Engineer: The target is a Pseudomonadota protein, nucleic acid binding OB-fold tRNA/helicase-type.

Target sequence, possibly one domain of the protein: MRAGARGAALAFACAIALAGCDYLPFGYTSIKEITEAPARFKGKEIKLKGKAEGATSLLGFRAFLLRDDTGEIMVVTTGELPASGASVALKGTVKSAMIIGGSSVGLRVEETKRLR

Starting minibinder sequence: SKEERERARALRDAEKALIGYPTAMMKKRRGKKLSKKVRRAFEHNLIELARRNRKFITKKDRDTLREIWAMIAGDEVDYELLEEFEEELRKAA

The predicted pose of the binder on its target:
């Protein structure tokens, strides 16, 4: 981003522009963006938010379903499992779907950090 | 180590099995069912998990496995597979 303004206005605009990518509500990826094109997110850490449900643990593997206005996705975590209906924000990476019974299932986000 | 490798396998088996729960839940929310082929694959994954990971399976894990099975099978119970599944859970007790 290139600003041509001068003096205090330039410094203020540049500070906003440089920090603006990190400001809420910026930086959150919609679930639909992930489900429509999961390969786009390979190797990238993303931020997600939504409501949790279906928290389950099995042999130490922990997962829940996260829903936003655009869709729903499985989240896998080593952290605390959220209560049903809880608002959750997190950072994570996209893990590819598996082929089970000939169907592509289990596209999921591996949580790296719980934000709230 | 051998223990670390066995735990890693248990986690991979658990992931593969547990995916069935939210998959079935999302279908059910939309008034749909898993296909027979997908149900059988998840049911076999649950049986194999129980057989391969007996030393790591707790009582809570057995309860969770039954919950996942019920969600996967819904009204489409295959009694031969269910019997095999319950036998493996008994062996893990």
């Amino acid at each position: 981003m290139r600003a041509g303004a001068r003096g205090a206005a330039l410094a203020f605009a540049c500070a906003i522009a440089l920090a603006g990518c990190d400001y809420l509500p910026f930086g959150y990826t919609s679930i639909k963006e992930i489900t429509e094109a999961p390969a786009r997110f390979k190797g990238k850490e993303i931020k997600l938010k939504g409501k949790a449900e279906g928290a389950t643990s099995l042999l130490g593997f922990r997962a829940f379903l996260l829903r936003d206005d655009t869709g729903e996705i499985m989240v896998v975590t080593t952290g605390e499992l959220p209560a049903s209906g809880a608002s959750v924000a997190l950072k994570g990476t996209v893990k590819s779907a598996m082929i089970i019974g000939g169907s592509s299932v289990g596209l999921r986000v591996e949580e790296t950090k719980r934000l709230r | 180590s051998k223990e670390e490798r066995e735990r890693a396998r248990a986690l991979r088996d658990a992931e593969k099995a547990l995916i069935g729960y939210p998959t079935a839940m999302m279908k059910k929310r939309r008034g749909k069912k898993l296909s027979k082929k997908v149900r059988r694959a998840f049911e076999h994954n649950l049986i194999e998990l129980a057989r391969r990971n007996r030393k790591f399976i707790t009582k809570k894990d057995r309860d969770t496995l039954r919950e996942i099975w019920a969600m996967i099978a819904g009204d489409e119970v295959d009694y031969e597979l269910l019997e095999e599944f319950e036998e493996e859970l008994r062996k893990a007790a």

Analyst: Every structure and binding outcome here comes from prediction, and none is measured.

Engineer: The first trial changes the binder's phenylalanine 42 to alanine. Does it bind more tightly or more loosely than the starting design?

Analyst: Far more loosely, by prediction. Phe42, in the binder's second helix, rests against the target's Ile100, while alanine makes no steady contact. The binder's Lys37 also loses target Gly101, and its Ile57 loses target Leu59. The large ring probably supplies a hydrophobic contact that a methyl group cannot. The starting design stays.

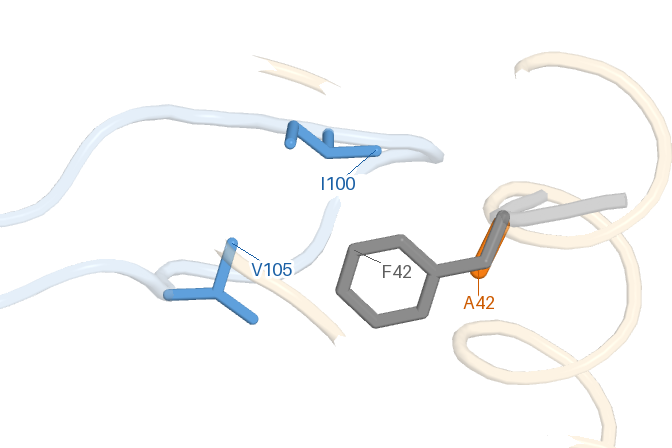
Phenylalanine 42 to alanine, with the old side chain in gray, the new one in orange, and target Ile100 and Val105 in blue. Throughout, dashed lines are the polar contacts of just the one model drawn; the text goes by what most predictions agree on, which may be fewer bonds.

Engineer: Say we change the binder's valine 38 to glutamate. Gain, loss, or no real change in binding?

Analyst: A predicted gain. Val38, in the second helix, only grazes the target's Ile100, Gly101 and Ser103. Glutamate settles against Ser103 and forms a hydrogen bond with it. A longer, polar side chain seems to suit this serine better than a short, branched hydrocarbon. Glu38 is carried forward in the best design so far.

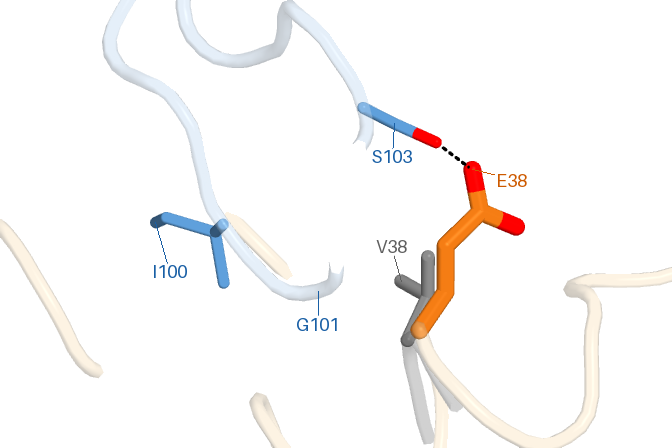
Valine 38 to glutamate, beside target Ile100, Gly101 and Ser103.

Engineer: Does changing that glutamate 38 to glutamine leave binding unchanged?

Analyst: Yes, predicted binding is about the same. Glutamine still lies against the target's Ser103, though without the hydrogen bond. That suggests reaching the serine matters more than the bond or the negative charge. Glu38 stays.

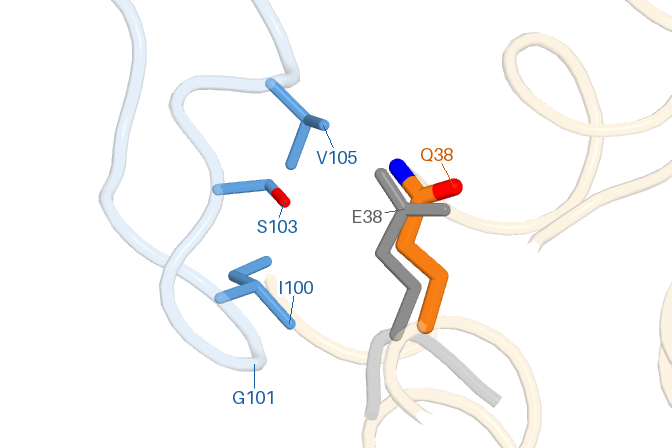
Glutamate 38 to glutamine, with target Ile100, Gly101, Ser103 and Val105.

Engineer: Is changing the binder's alanine 10 to leucine harmful or helpful?

Analyst: Harmful, the prediction says. Ala10, in the first helix, hardly reaches Leu59 in a target loop, and leucine makes fuller contact with it. Binder Met25 also gains target Gly54, but binder Asn53 loses Leu59 and binder Ile19 loses target Val105. The added bulk may shift how the binder sits, costing more than it adds. Ala10 stays.

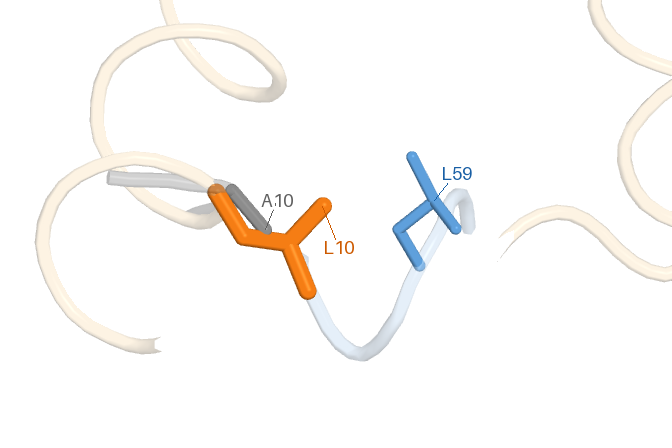
Alanine 10 to leucine, next to target Leu59.

Engineer: Would changing the binder's aspartate 61 to tryptophan give me a better binder than I have now?

Analyst: No, it is predicted to be far worse. Asp61, in the third helix, sits against the target's Leu58 and Leu59 and hydrogen bonds to the Leu59 backbone. Tryptophan touches both leucines but gives up that bond. The binder's Ala14, Ile19 and Asn53 also lose target Phe61, Val105 and Leu59, respectively. Aspartate probably pins the loop in a way the bulky ring cannot, so it stays.

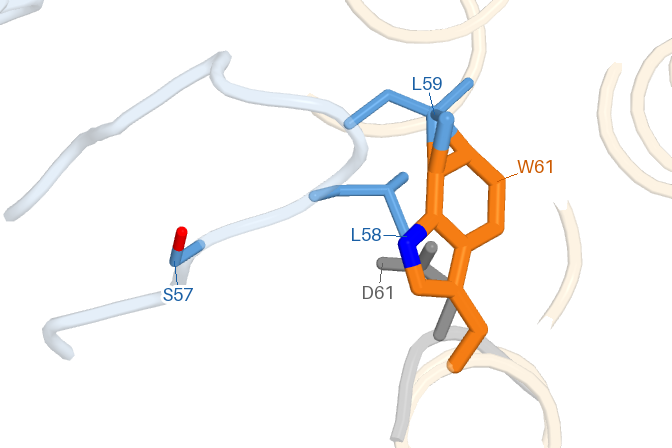
Aspartate 61 to tryptophan, with target Ser57, Leu58 and Leu59.

Engineer: With alanine 41 changed to methionine, does the binder become less sticky toward the target?

Analyst: Yes, less sticky in the model. Either side chain meets the target's Ile100 from the second helix. With methionine, however, the neighboring binder Phe42 loses Ile100, and binder Thr23 loses target Val105. A small residue here likely leaves room for the phenylalanine, and Ala41 is kept.

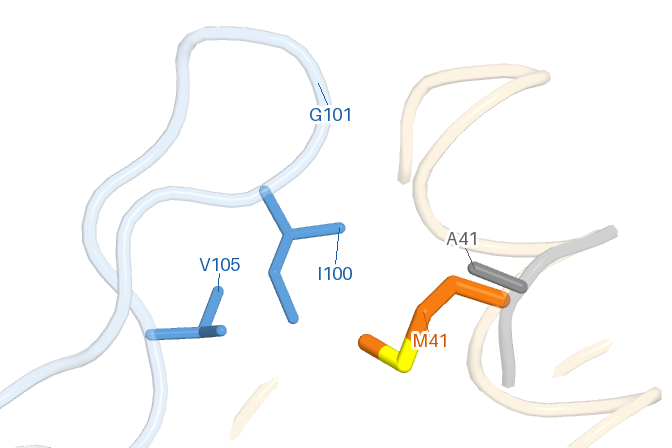
Alanine 41 to methionine, near target Ile100, Gly101 and Val105.

Engineer: Take the binder's aspartate 61 to asparagine. Is binding tighter or looser than in the best design so far?

Analyst: Looser, by prediction. Asparagine is about the size of aspartate, yet it loses the hydrogen bond to the target's Leu59 backbone and only brushes Leu58 and Leu59. Binder Ala14 loses target Phe61 and binder Asn53 loses Leu59, although binder Met25 gains target Gly54. Both replacements at 61 lack the backbone bond, which points to the carboxylate's value as a hydrogen bond acceptor. Asp61 stays.

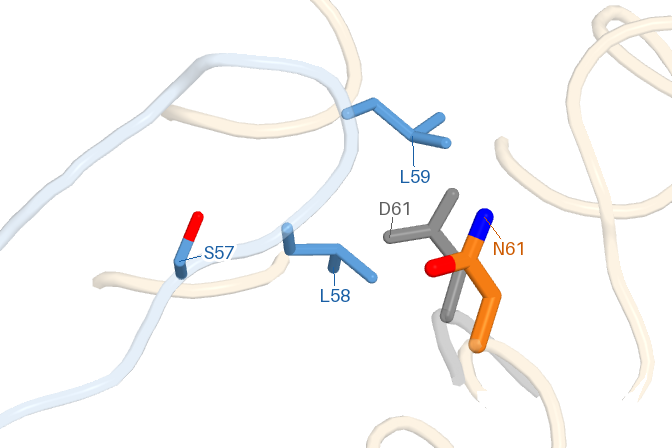
Aspartate 61 to asparagine, with target Ser57, Leu58 and Leu59.

Engineer: Suppose we change the binder's phenylalanine 42 to isoleucine. Gain, loss, or no real change?

Analyst: A large predicted loss. In the best design so far, Phe42 lies against the target's Ile100 and Val105, while isoleucine holds no steady contact. The binder's Ile19, Glu38 and Ile57 lose their close fit with target Met74, Ser103 and Leu59, respectively, and binder Glu15 comes near the like-charged target Glu110. Being hydrophobic is apparently not enough here: the ring's reach and shape seem to matter. Phe42 stays.

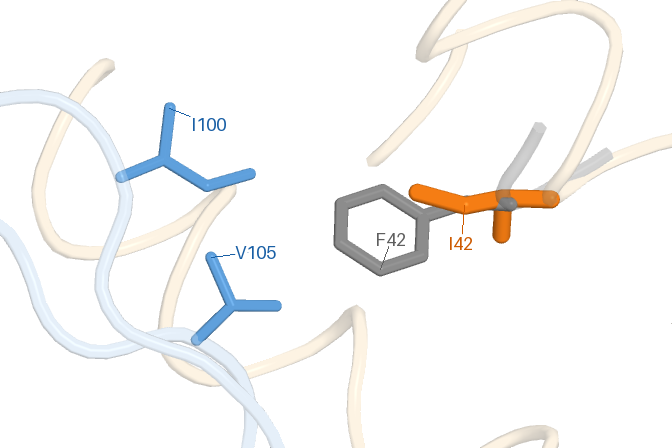
Phenylalanine 42 to isoleucine, beside target Ile100 and Val105.

Engineer: Does changing the binder's proline 22 to methionine leave binding unchanged?

Analyst: No, predicted binding goes up. Pro22, in the first helix, touches the target's Leu65 and Met74. Methionine keeps those and extends to Ala63 and Phe64 on the target's strand. Binder Tyr21 gains target Thr56 and binder Lys37 gains target Gly102, while binder Thr23 and Leu49 lose target Val105 and Leu58, respectively. The larger side chain probably covers this hydrophobic patch better, and removing a proline may also ease the helix. Met22 joins Glu38 in the best design so far.

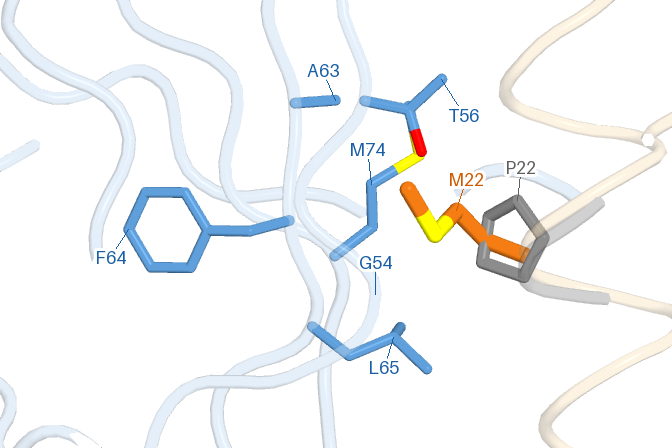
Proline 22 to methionine, with target Ala63, Phe64, Leu65 and Met74 among the residues drawn.

Engineer: Is changing the binder's glutamate 15 to methionine harmful or helpful?

Analyst: Neither, according to the prediction. Glu15, in the first helix, leans on the target's Phe61 and forms a salt bridge with its Arg108. Methionine keeps the Phe61 contact without the bridge, and binder Arg29 gains close contact with target Glu53. The bridge may add little, as is common for charge pairs exposed to water. Glu15 stays.

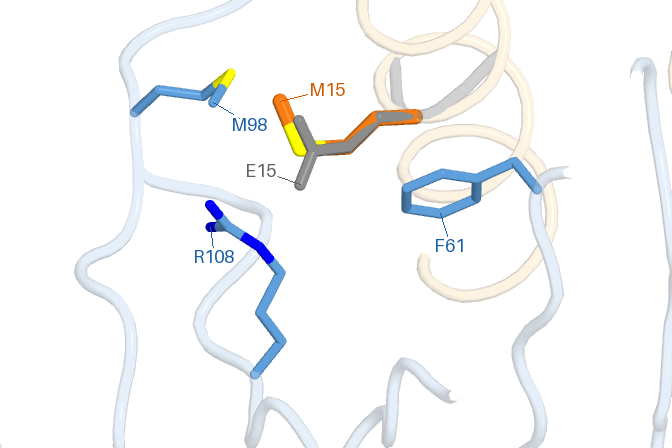
Glutamate 15 to methionine, with target Phe61, Met98 and Arg108.

Engineer: Would changing the binder's methionine 22 to leucine give me a better binder?

Analyst: No, an equivalent one is expected. Leucine meets the same target residues, Ala63, Phe64, Leu65 and Met74, and binder Met25 picks up target Gly54. The patch seems to accept a sizable hydrophobic side chain without needing methionine in particular. Both residues also suit a helix better than proline, so that explanation remains open. Met22 stays.

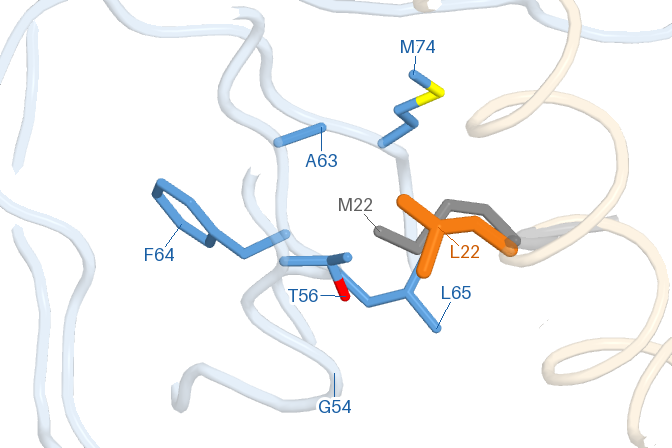
Methionine 22 to leucine, with target Ala63, Phe64, Leu65 and Met74 among the residues drawn.

Engineer: With Glu38 and Met22 in place, does changing phenylalanine 42 to alanine make the binder less sticky?

Analyst: Yes, it is modelled as less sticky. Alanine gives up the ring's contacts with the target's Ile100 and Val105, and binder Lys37 loses target Gly102. The drop is less severe than in the starting design, perhaps because the rest of the interface now compensates in part. Phe42 is kept.

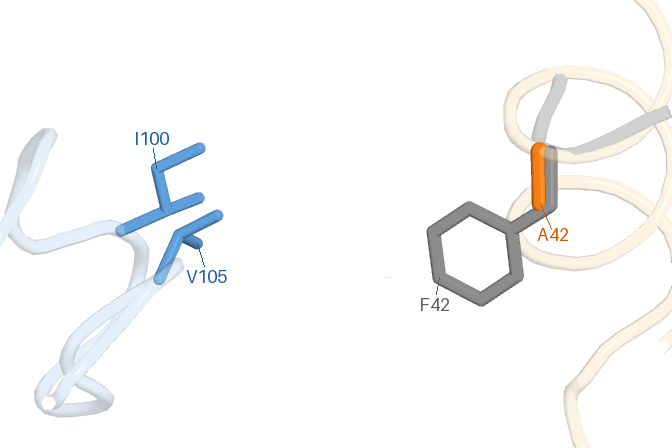
Phenylalanine 42 to alanine, beside target Ile100 and Val105.

Engineer: What about the binder's glutamate 15 to glutamine: tighter or looser?

Analyst: Neither; it is predicted to bind about as well. Glutamine stays against the target's Phe61 and replaces the salt bridge to Arg108 with a hydrogen bond. Binder Arg29 again gains close contact with target Glu53. Glutamate, methionine and glutamine all touch Phe61 and fare alike, so the charge looks dispensable. Glu15 stays.

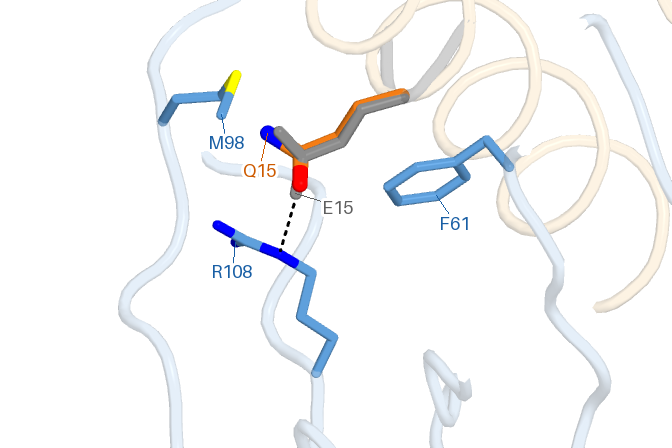
Glutamate 15 to glutamine, with target Phe61, Met98 and Arg108.

Engineer: Say we change the binder's own leucine 65 to aspartate. Gain, loss, or no real change?

Analyst: No real change is predicted. This leucine, in the third helix, rests on the target's Leu58, which aspartate only skims. Binder Lys37 also loses target Gly102. Trading a hydrophobic contact for a charge is often costly, so this contact is probably a minor one. The leucine stays.

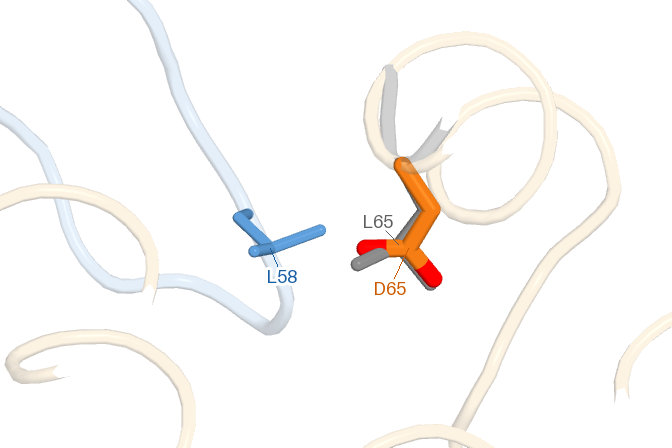
Binder leucine 65 to aspartate, next to target Leu58.

Engineer: Does changing the binder's asparagine 53 to arginine leave binding unchanged?

Analyst: Yes, essentially unchanged in the model. Asn53, in the second helix, sits against the target's Leu59, while arginine hardly meets it. Binder Ala14 loses target Leu59 and Phe61, and binder Ile57 loses Leu59. In exchange, binder Phe56 gains Leu59 and binder Met25 gains target Gly54. These shifts may offset each other, though the contacts alone don't explain the even result. Asn53 stays.

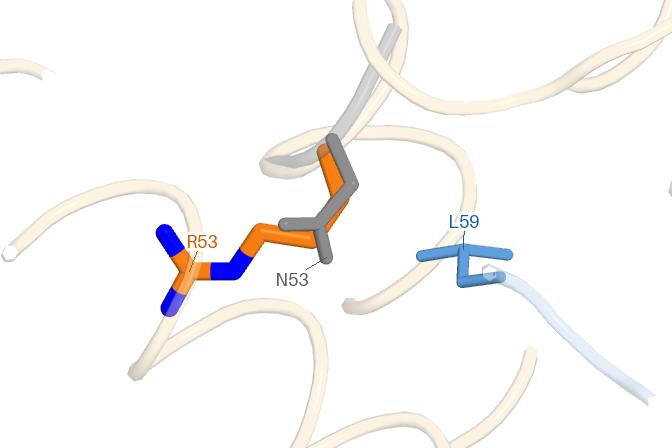
Asparagine 53 to arginine, next to target Leu59.

Engineer: Is changing the binder's leucine 65 to alanine harmful or helpful?

Analyst: Neither, as predicted. Alanine keeps only a glancing touch of the target's Leu58, where leucine has full contact, and binder Leu49 now reaches Leu58. With aspartate also tolerated, other binder residues around Leu58 likely cover it well enough. The edit is not carried forward.

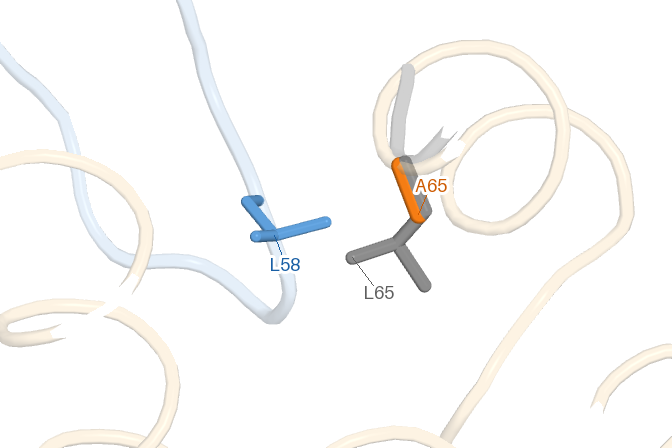
Binder leucine 65 to alanine, next to target Leu58.

Engineer: Which design is best overall?

Analyst: The one combining valine 38 to glutamate with proline 22 to methionine. It is predicted to bind far better than the starting design, and its interface is modelled with confidence.

Final sequence: SKEERERARALRDAEKALIGYMTAMMKKRRGKKLSKKERRAFEHNLIELARRNRKFITKKDRDTLREIWAMIAGDEVDYELLEEFEEELRKAA

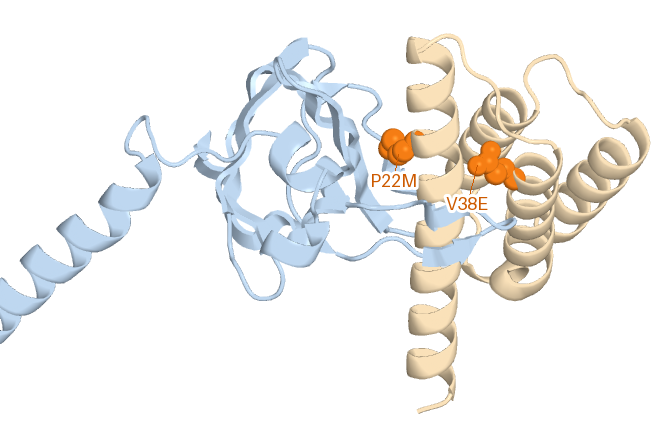
The whole final complex, with the target in pale blue, the binder in pale orange, and the changed side chains, Met22 and Glu38, as orange spheres.

Engineer: What does this target want from a binder?

Analyst: The predictions favor hydrophobic cover of the target's strands, supported by well-placed polar contacts. At binder position 22, they favor methionine or leucine against target Ala63, Phe64, Leu65 and Met74. At 42 they favor phenylalanine against target Ile100 and Val105, with a small alanine beside it at 41. They favor aspartate at 61, bonded to the backbone of target Leu59, and a long polar side chain at 38, glutamate or glutamine, reaching target Ser103. The binder's Ala14, Leu18 and Ile19 also line the modelled interface, and its Arg29 forms salt bridges with target Glu53 and Glu72, but no trial edits them.

Binder positions 15, 53 and 65 tolerate the replacements tried, with no predicted benefit. The predictions disfavor replacing the ring at 42, giving up aspartate at 61 even for asparagine, and adding bulk at 10 or 41, where a larger side chain appears to cost contacts elsewhere.